# Shaping a nanobody against an archaeal DUF86 protein

The target is a DUF86 domain-containing protein from Archaea, and our sequence may be just one domain of it. The site is mostly helical. It includes the target's stretch from P64 to Q77 and, farther along the chain, D86 to Y97.

Target sequence: MKRKFRLFLKDILDNGEKIHLFIGSMGYDDFCRDEKTIYAVARCLEIIGESVAYIPEEFRKEHPTVPWSDLKSFRNQVIHKYWNLDLEILWDIIQNYIDPLKEEIGKILDEEE

Starting nanobody: QVQLVESGGGLVQAGGSLRLSCAASGIDVKYNSGAWYRQDPGKQRALVARIYRIFPDLYDDSVKGRFTISRDNAKNTVHLQMNSLKPEDTAVYYCNALDAGESEEYWGQGTQVTVSS

Backbone model:
Amino acid sequence: MKRKFRLFLKDILDNGEKIHLFIGSMGYDDFCRDEKTIYAVARCLEIIGESVAYIPEEFRKEHPTVPWSDLKSFRNQVIHKYWNLDLEILWDIIQNYIDPLKEEIGKILDEEE
Amino acid sequence: QVQLVESGGGLVQAGGSLRLSCAASGIDVKYNSGAWYRQDPGKQRALVARIYRIFPDLYDDSVKGRFTISRDNAKNTVHLQMNSLKPEDTAVYYCNALDAGESEEYWGQGTQVTVSS
């Protein structure tokens, strides 16, 4: 029987992939000057964090390597205070945490029970 | 039931230090994001610092290098070490916590910090 929240897991994965598509081969300095790309990436992180709210607590506990609370909390920062958004931290999250997230969600989706 | 209780506020002279503490119950600070916000009269609460589980800590630009957020997992508390305090740091400071499975954020009752010149 398919789980009701599978679509939200797919949204997390898809938006993680969109972040890389939007950035392409861009470096940090180019990213900081590209307001359109910053908005697009920020929107992807908003969708990722919003999707976490629809993943049941029992399921999240089964997958503790996924940073569920960080994704939700960071999404709240993005939608309320975008002019206070620290671009160094945003870039660090993109470079160091999005690929591990995509890998974990991909494993979960492949294991479909 | 989630409860957050702040302590450590008070009156201090400019250049001084305070350590705010937020004791949590009903939520585990080890696995969840915690934060400190401030509120000026007539304004919305503004983020001062946020501690994540694995993401880098986030600070408002006005407090970077002066304030440090941390947590004590054994005591289930979140702290804000406030150094080199300035009169403009005067505000009510609120502890905030978010469980990923909860739709709503949790807030303490606030603690007054007053920095005299």

Structures and outcomes here are computed, not measured, with each effect judged at the predicted interface. Numbering runs sequentially along each chain, not by an antibody scheme. Every round mutates the working design, the best nanobody so far.

## Around the target's S73

Round 1 makes Y52F in CDR2 and L98I in CDR3. Y52 rests against target D70, S73 and F74, and L98 against target K72 and S73. The way I read the prediction, the pair is a large gain for binding, and both mutations carry forward. F52 keeps the same partners, while I98 touches only S73. Shedding a hydroxyl may make the ring easier to bury, but the contacts don't explain the gain or assign the credit.

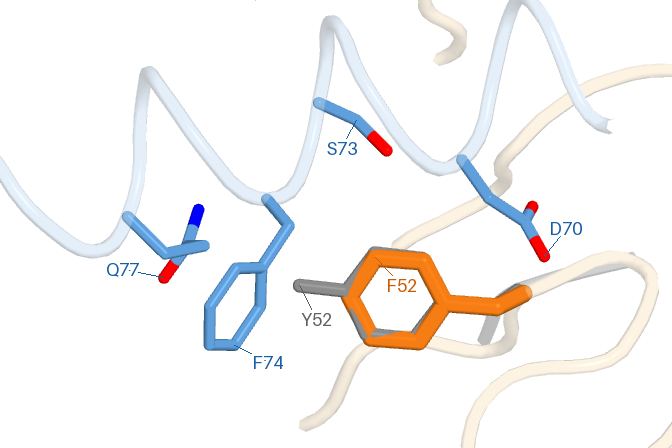
Y52F beside target D70, S73, F74 and Q77, with the old side chain gray, the new one orange and target residues blue. Only one of the repeated predictions is pictured each time, with dashes for its possible hydrogen bonds; only those that persist from model to model count as bonds in the text.

Round 2 tries E102Y and E105T in CDR3. E102 has no lasting contact, and E105 only grazes target N76. Of the two designs, the working one is the better predicted binder by far. The variant has no reliable placement on the target, which these sparse contacts don't explain.

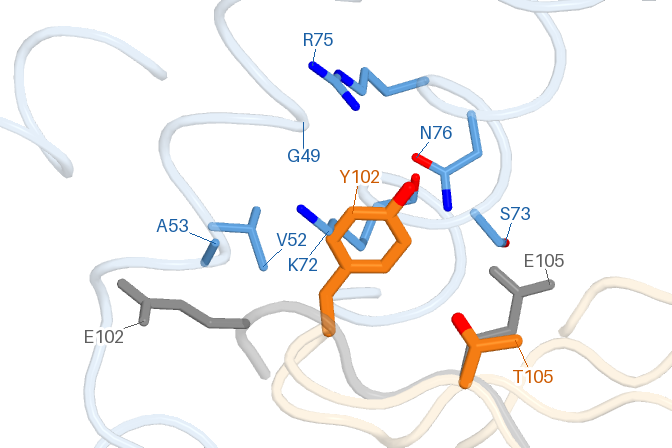
E102Y and E105T, overlaid on the earlier pose, near target K72, S73, R75 and N76.

Round 3 pairs S33R in CDR1 with E102R. S33 hydrogen-bonds to target S73, while E102 has no steady partner. With these built in, the target is predicted to find the nanobody a much looser partner. No convincing complex forms, perhaps because arginine is too long for the serine's space.

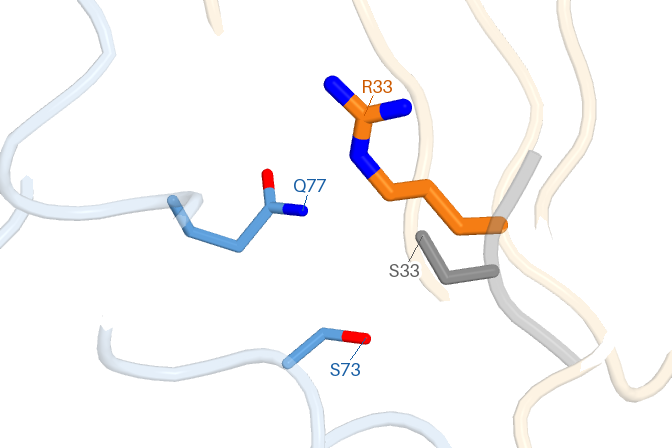
S33R with target S73 and Q77.

## The CDR2 tip and neighboring loops

Round 4 rewrites CDR2's tip with R53V, I54R and F55L. All three original residues hydrogen-bond to target D70 through their backbones. R53 also bonds to target P64's backbone, I54 lies against target P67 and Y97, and F55 nestles among target L71, F74, I93 and Y97. If these go ahead, the working design is expected to remain much the better binder. The variant's position is uncertain, plausibly because so many contacts are disturbed together.

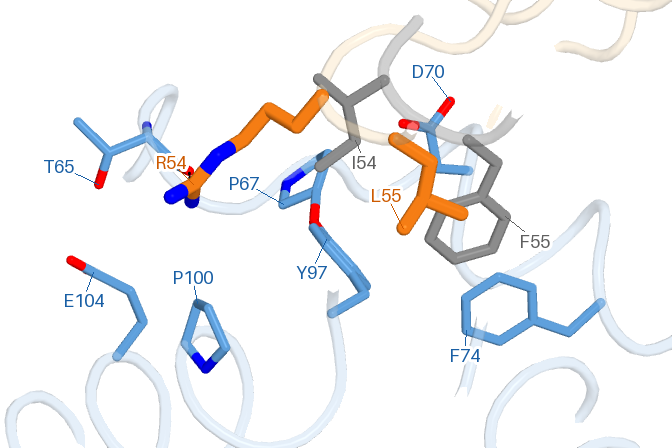
F55L and I54R among target P67, D70, F74 and Y97.

Round 5 combines N32Q and S33R in CDR1 with I98G. N32 brushes target S69, and both S33 and I98 contact target S73. As I see it, this is a large predicted loss for binding, with no dependable pose. S33R is again a suspect, though glycine also removes packing and may loosen CDR3.

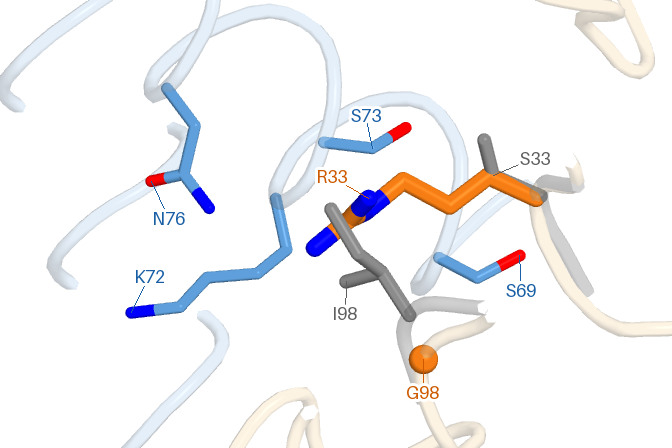
I98G and S33R, overlaid on the earlier pose, near target S69, K72, S73 and N76.

Round 6 brings I54R, F55I and E102G. I54 and F55 cover the target's hydrophobic patch around Y97, while E102 lacks a regular contact. Between variant and working design, the prediction strongly favors the working design. The variant never docks convincingly; adding charge and removing a ring may suit that patch poorly.

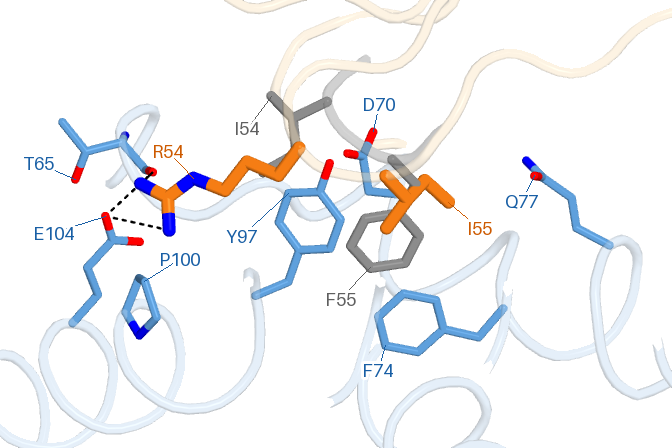
F55I and I54R near target D70, F74 and Y97.

## CDR2's flanks and the CDR3 edge

Round 7 makes N32Y, plus R50N and P56K in CDR2. N32 skims target S69, R50 leans on target Q77, and P56 sits against target I89 and D92. Given these mutations, the target should find a tighter partner, by prediction, and all three join the working design.

N50 hydrogen-bonds to target S73 and Q77, and K56 forms a salt bridge with target D92. Y32 still hardly touches. Nearby, S33 trades target S73 for D70 and the backbone of S69, and A100 leaves target S69. A short polar side chain between two polar partners and a lysine facing an acid are plausible reasons, though neither is tested alone.

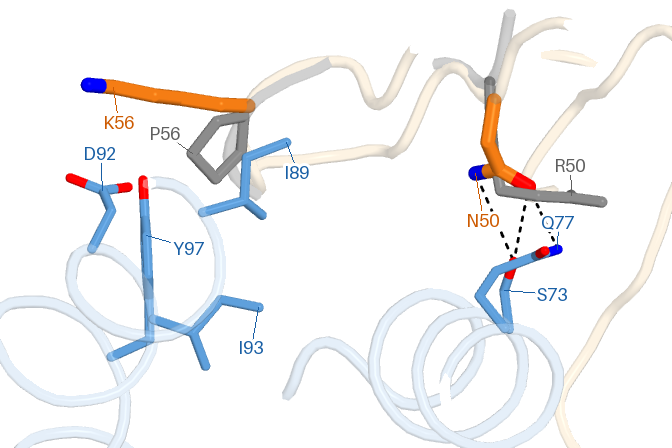
P56K and R50N with target S73, Q77, I89 and D92.

Round 8 tests N50R, R53V and, in CDR3, G101T. N50 bonds to target S73 and Q77, R53's side chain bonds to the backbone of target P64 and V66, and G101 grazes target A53 and R60. Should these go ahead, the working design stays far ahead in predicted binding. No trustworthy pose emerges. Earlier designs docked with R50, so I suspect the other two more, especially valine, whose side chain cannot hydrogen-bond.

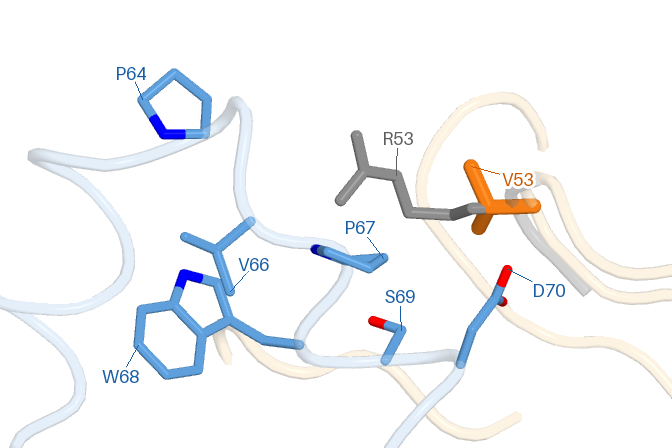
R53V beside target P64, V66, P67 and D70.

Round 9 introduces F52L, K56M and, in CDR3, D99Q. F52 lies on target D70, S73 and F74, while K56 and D99 form salt bridges with target D92 and R60, respectively. To my eye, the set is a major loss for modelled binding. The complex is left unresolved, perhaps because two charge pairs and a ring vanish at once.

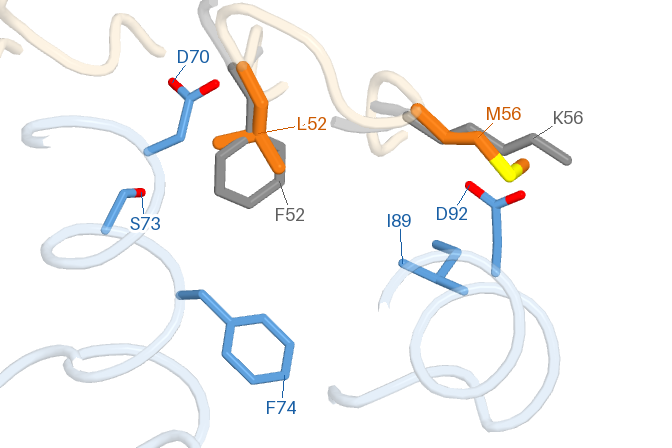
F52L and K56M near target D70, S73, F74 and D92.

Round 10 tries D57L and L58W in CDR2, with I98F. D57 brushes target I89, L58 fits against target Q77, D86 and I89, and I98 meets target S73. Of the two designs, the working one has much the stronger predicted binding. The variant can't be placed with confidence; two bulky rings may crowd the interface.

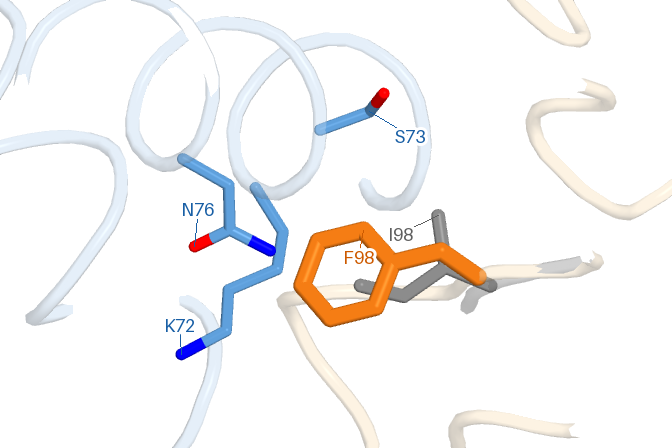
I98F, overlaid on the earlier pose, beside target K72, S73 and N76.

## Around the target's F74, D92 and Y97

Round 11 applies R53Y, I54R and F55Y. R53 bonds to the backbone of target P64 and V66, I54 contacts target P67 and Y97, and F55 spans target P67, D70, F74, I93 and Y97. With these installed, the target is expected to find a looser partner.

Y53 keeps the P64 bond but loses V66. R54 bonds to target T65's backbone but drops the backbone bond to Y97. Y55 hydrogen-bonds to target D92 and gives up P67 and D70. The new polar contacts apparently don't repay those lost. Still, this variant docks, so I54R need not abolish the pose.

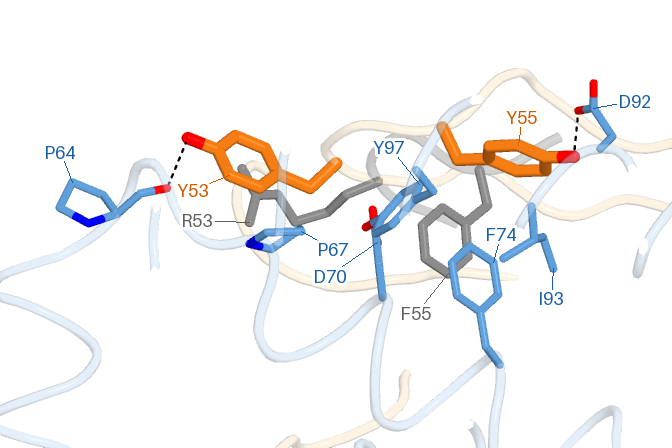
F55Y and R53Y with target P64, P67, D70, F74, D92 and Y97.

Round 12 makes F55R, D57N and, in CDR3, A100Q. F55 fills the hydrophobic patch, D57 skims target I89, and A100 now tucks against target V52, R60 and W68. If they go ahead, the working design remains far the better predicted binder. No clear docking results, possibly because burying arginine is costly and glutamine outgrows alanine's niche.

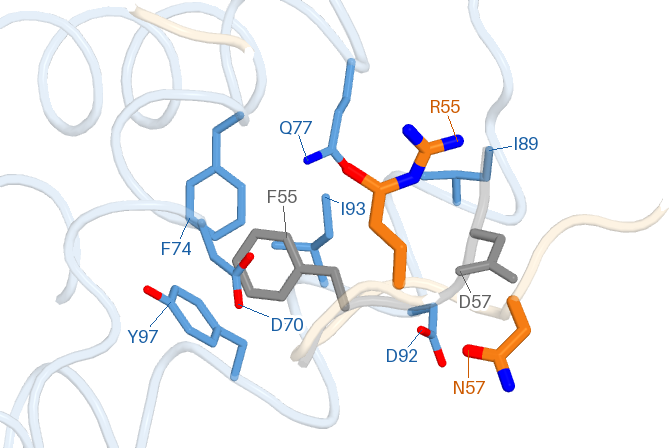
F55R and D57N near target F74, I89, D92, I93 and Y97.

Round 13 pairs F55L with K56P. F55 reaches from target P67 to Y97, and K56 pairs with target D92. I read this as a loss for predicted binding. L55 keeps most of the ring's partners but loses P67. P56 rests on target I89, I93 and Y97 with no salt bridge, and I54 loses its backbone bond to Y97. Leucine seems a workable stand-in, but the added packing apparently cannot cover these losses.

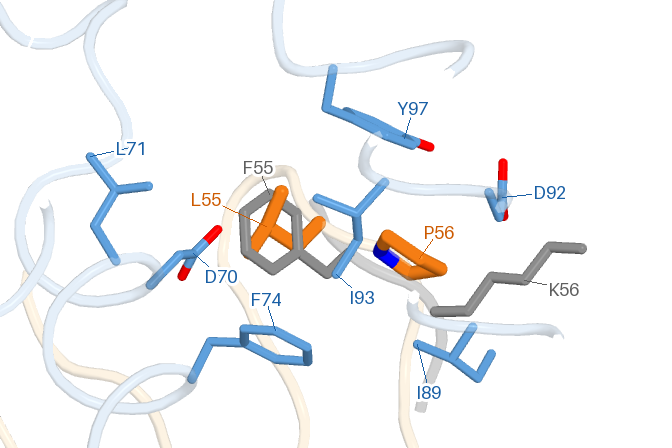
F55L and K56P among target D70, F74, D92, I93 and Y97.

## Toward the target's W68 and I89

Round 14 combines Y31H in CDR1 with D57W and A100K. Y31's backbone bonds to target S69, D57 lightly touches target I89, and A100 sits by target V52, R60 and W68. Of the pair, the working design is by far the better modelled binder. The variant lacks a credible pose; lysine could be both crowded and repelled beside R60.

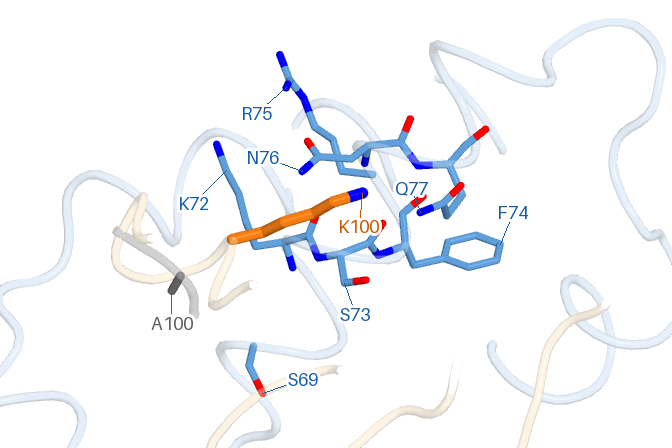
A100K, overlaid on the earlier pose, with target S69, K72, S73 and N76.

Round 15 tries Y32L and L58N. Y32 grazes target S69, and L58 contacts target Q77, D86 and I89. With these in place, the target is predicted to meet a much looser partner. L32 still only grazes S69, while N58 retains just I89. The binder also loses Y37's bond to target Q77, N50's bond to target S73 and F52's packing on target F74. Leucine at 58 may therefore brace the surrounding interface.

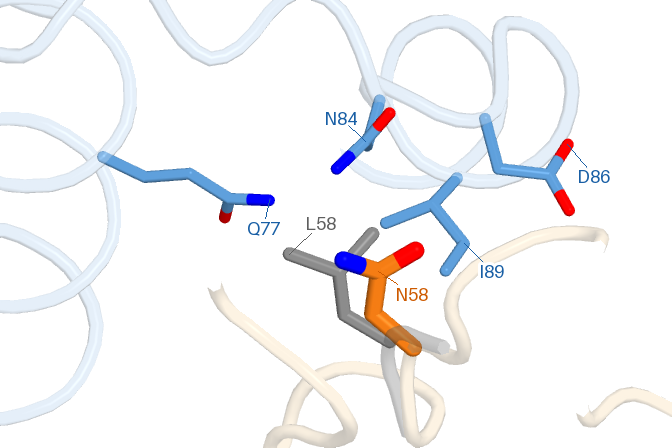
L58N with target Q77, N84, D86 and I89.

Round 16 makes F55D and A100P. F55 lies against target F74, I93 and Y97, and A100 against target V52, R60 and W68. Were these to go ahead, the working design would be much the better binder in the prediction. The pose is doubtful. Aspartate likely suits neither the hydrophobic patch nor acidic target D70, and proline may distort CDR3.

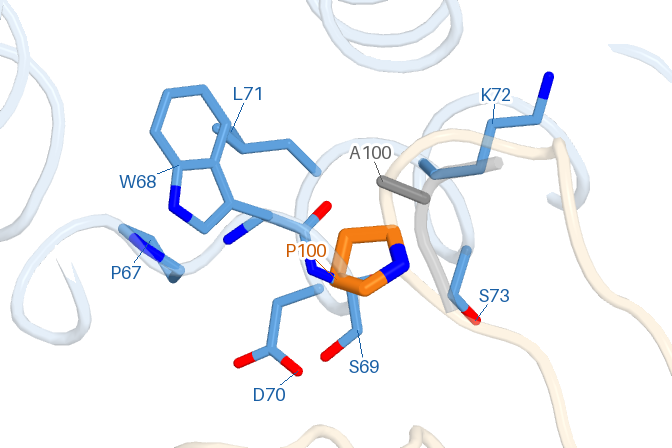
F55D's companion mutation A100P, overlaid on the earlier pose, near target W68, S69 and K72.

Round 17 tests L58Y and G101L. L58 rests on target Q77, D86 and I89, and G101 just reaches target A53 and R60. The way I see it, the pair is a steep loss for predicted binding. The model settles on no firm arrangement, perhaps because both replacements need more room.

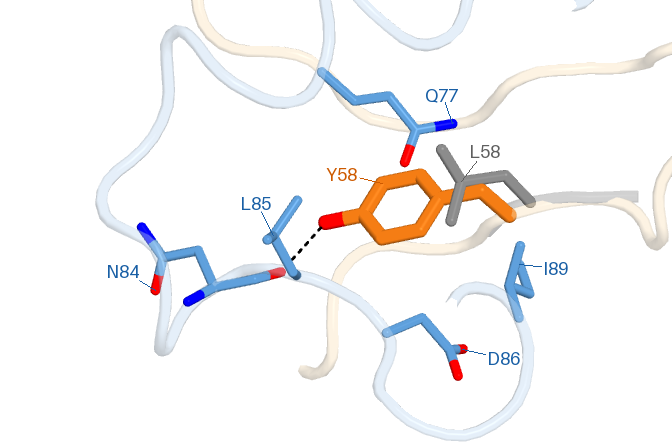
L58Y near target Q77, N84, D86 and I89.

## What this target wants

The best design overall comes from round 7 and carries N32Y, R50N, Y52F, P56K and L98I. It is predicted to bind far better than the start, with moderate confidence in its interface.

Final nanobody: QVQLVESGGGLVQAGGSLRLSCAASGIDVKYYSGAWYRQDPGKQRALVANIFRIFKDLYDDSVKGRFTISRDNAKNTVHLQMNSLKPEDTAVYYCNAIDAGESEEYWGQGTQVTVSS

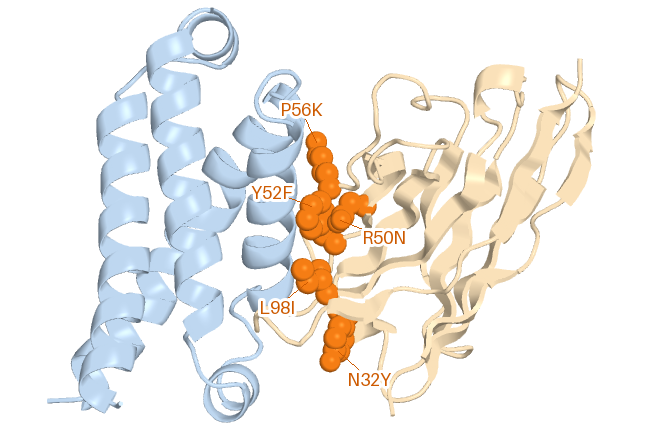
The final complex, with the target pale blue, the binder pale orange and side chains that differ from the start as orange spheres.

The predictions favor an interface carried by CDR2. Binder F52, I54 and F55 supply hydrophobic side chains for the surface around target P67, F74, I93 and Y97, while the backbone of binder residues 53 to 55 bonds to target D70. Binder R53 donates hydrogen bonds to the target's backbone, and a medium-sized hydrophobic L58 lies beside target Q77 and I89.

Around that core, they favor short polar side chains at binder 33 and 50, compact ones at 98, 100 and 101, and complementary charges: binder K56 facing target D92, and binder D99 facing target R60.

They disfavor charge at binder 54 or 55, valine at 53, arginine at 33, large rings or asparagine at 58, and anything bulkier than alanine at 100. Every round changes several residues together, so these preferences remain inferences from combinations.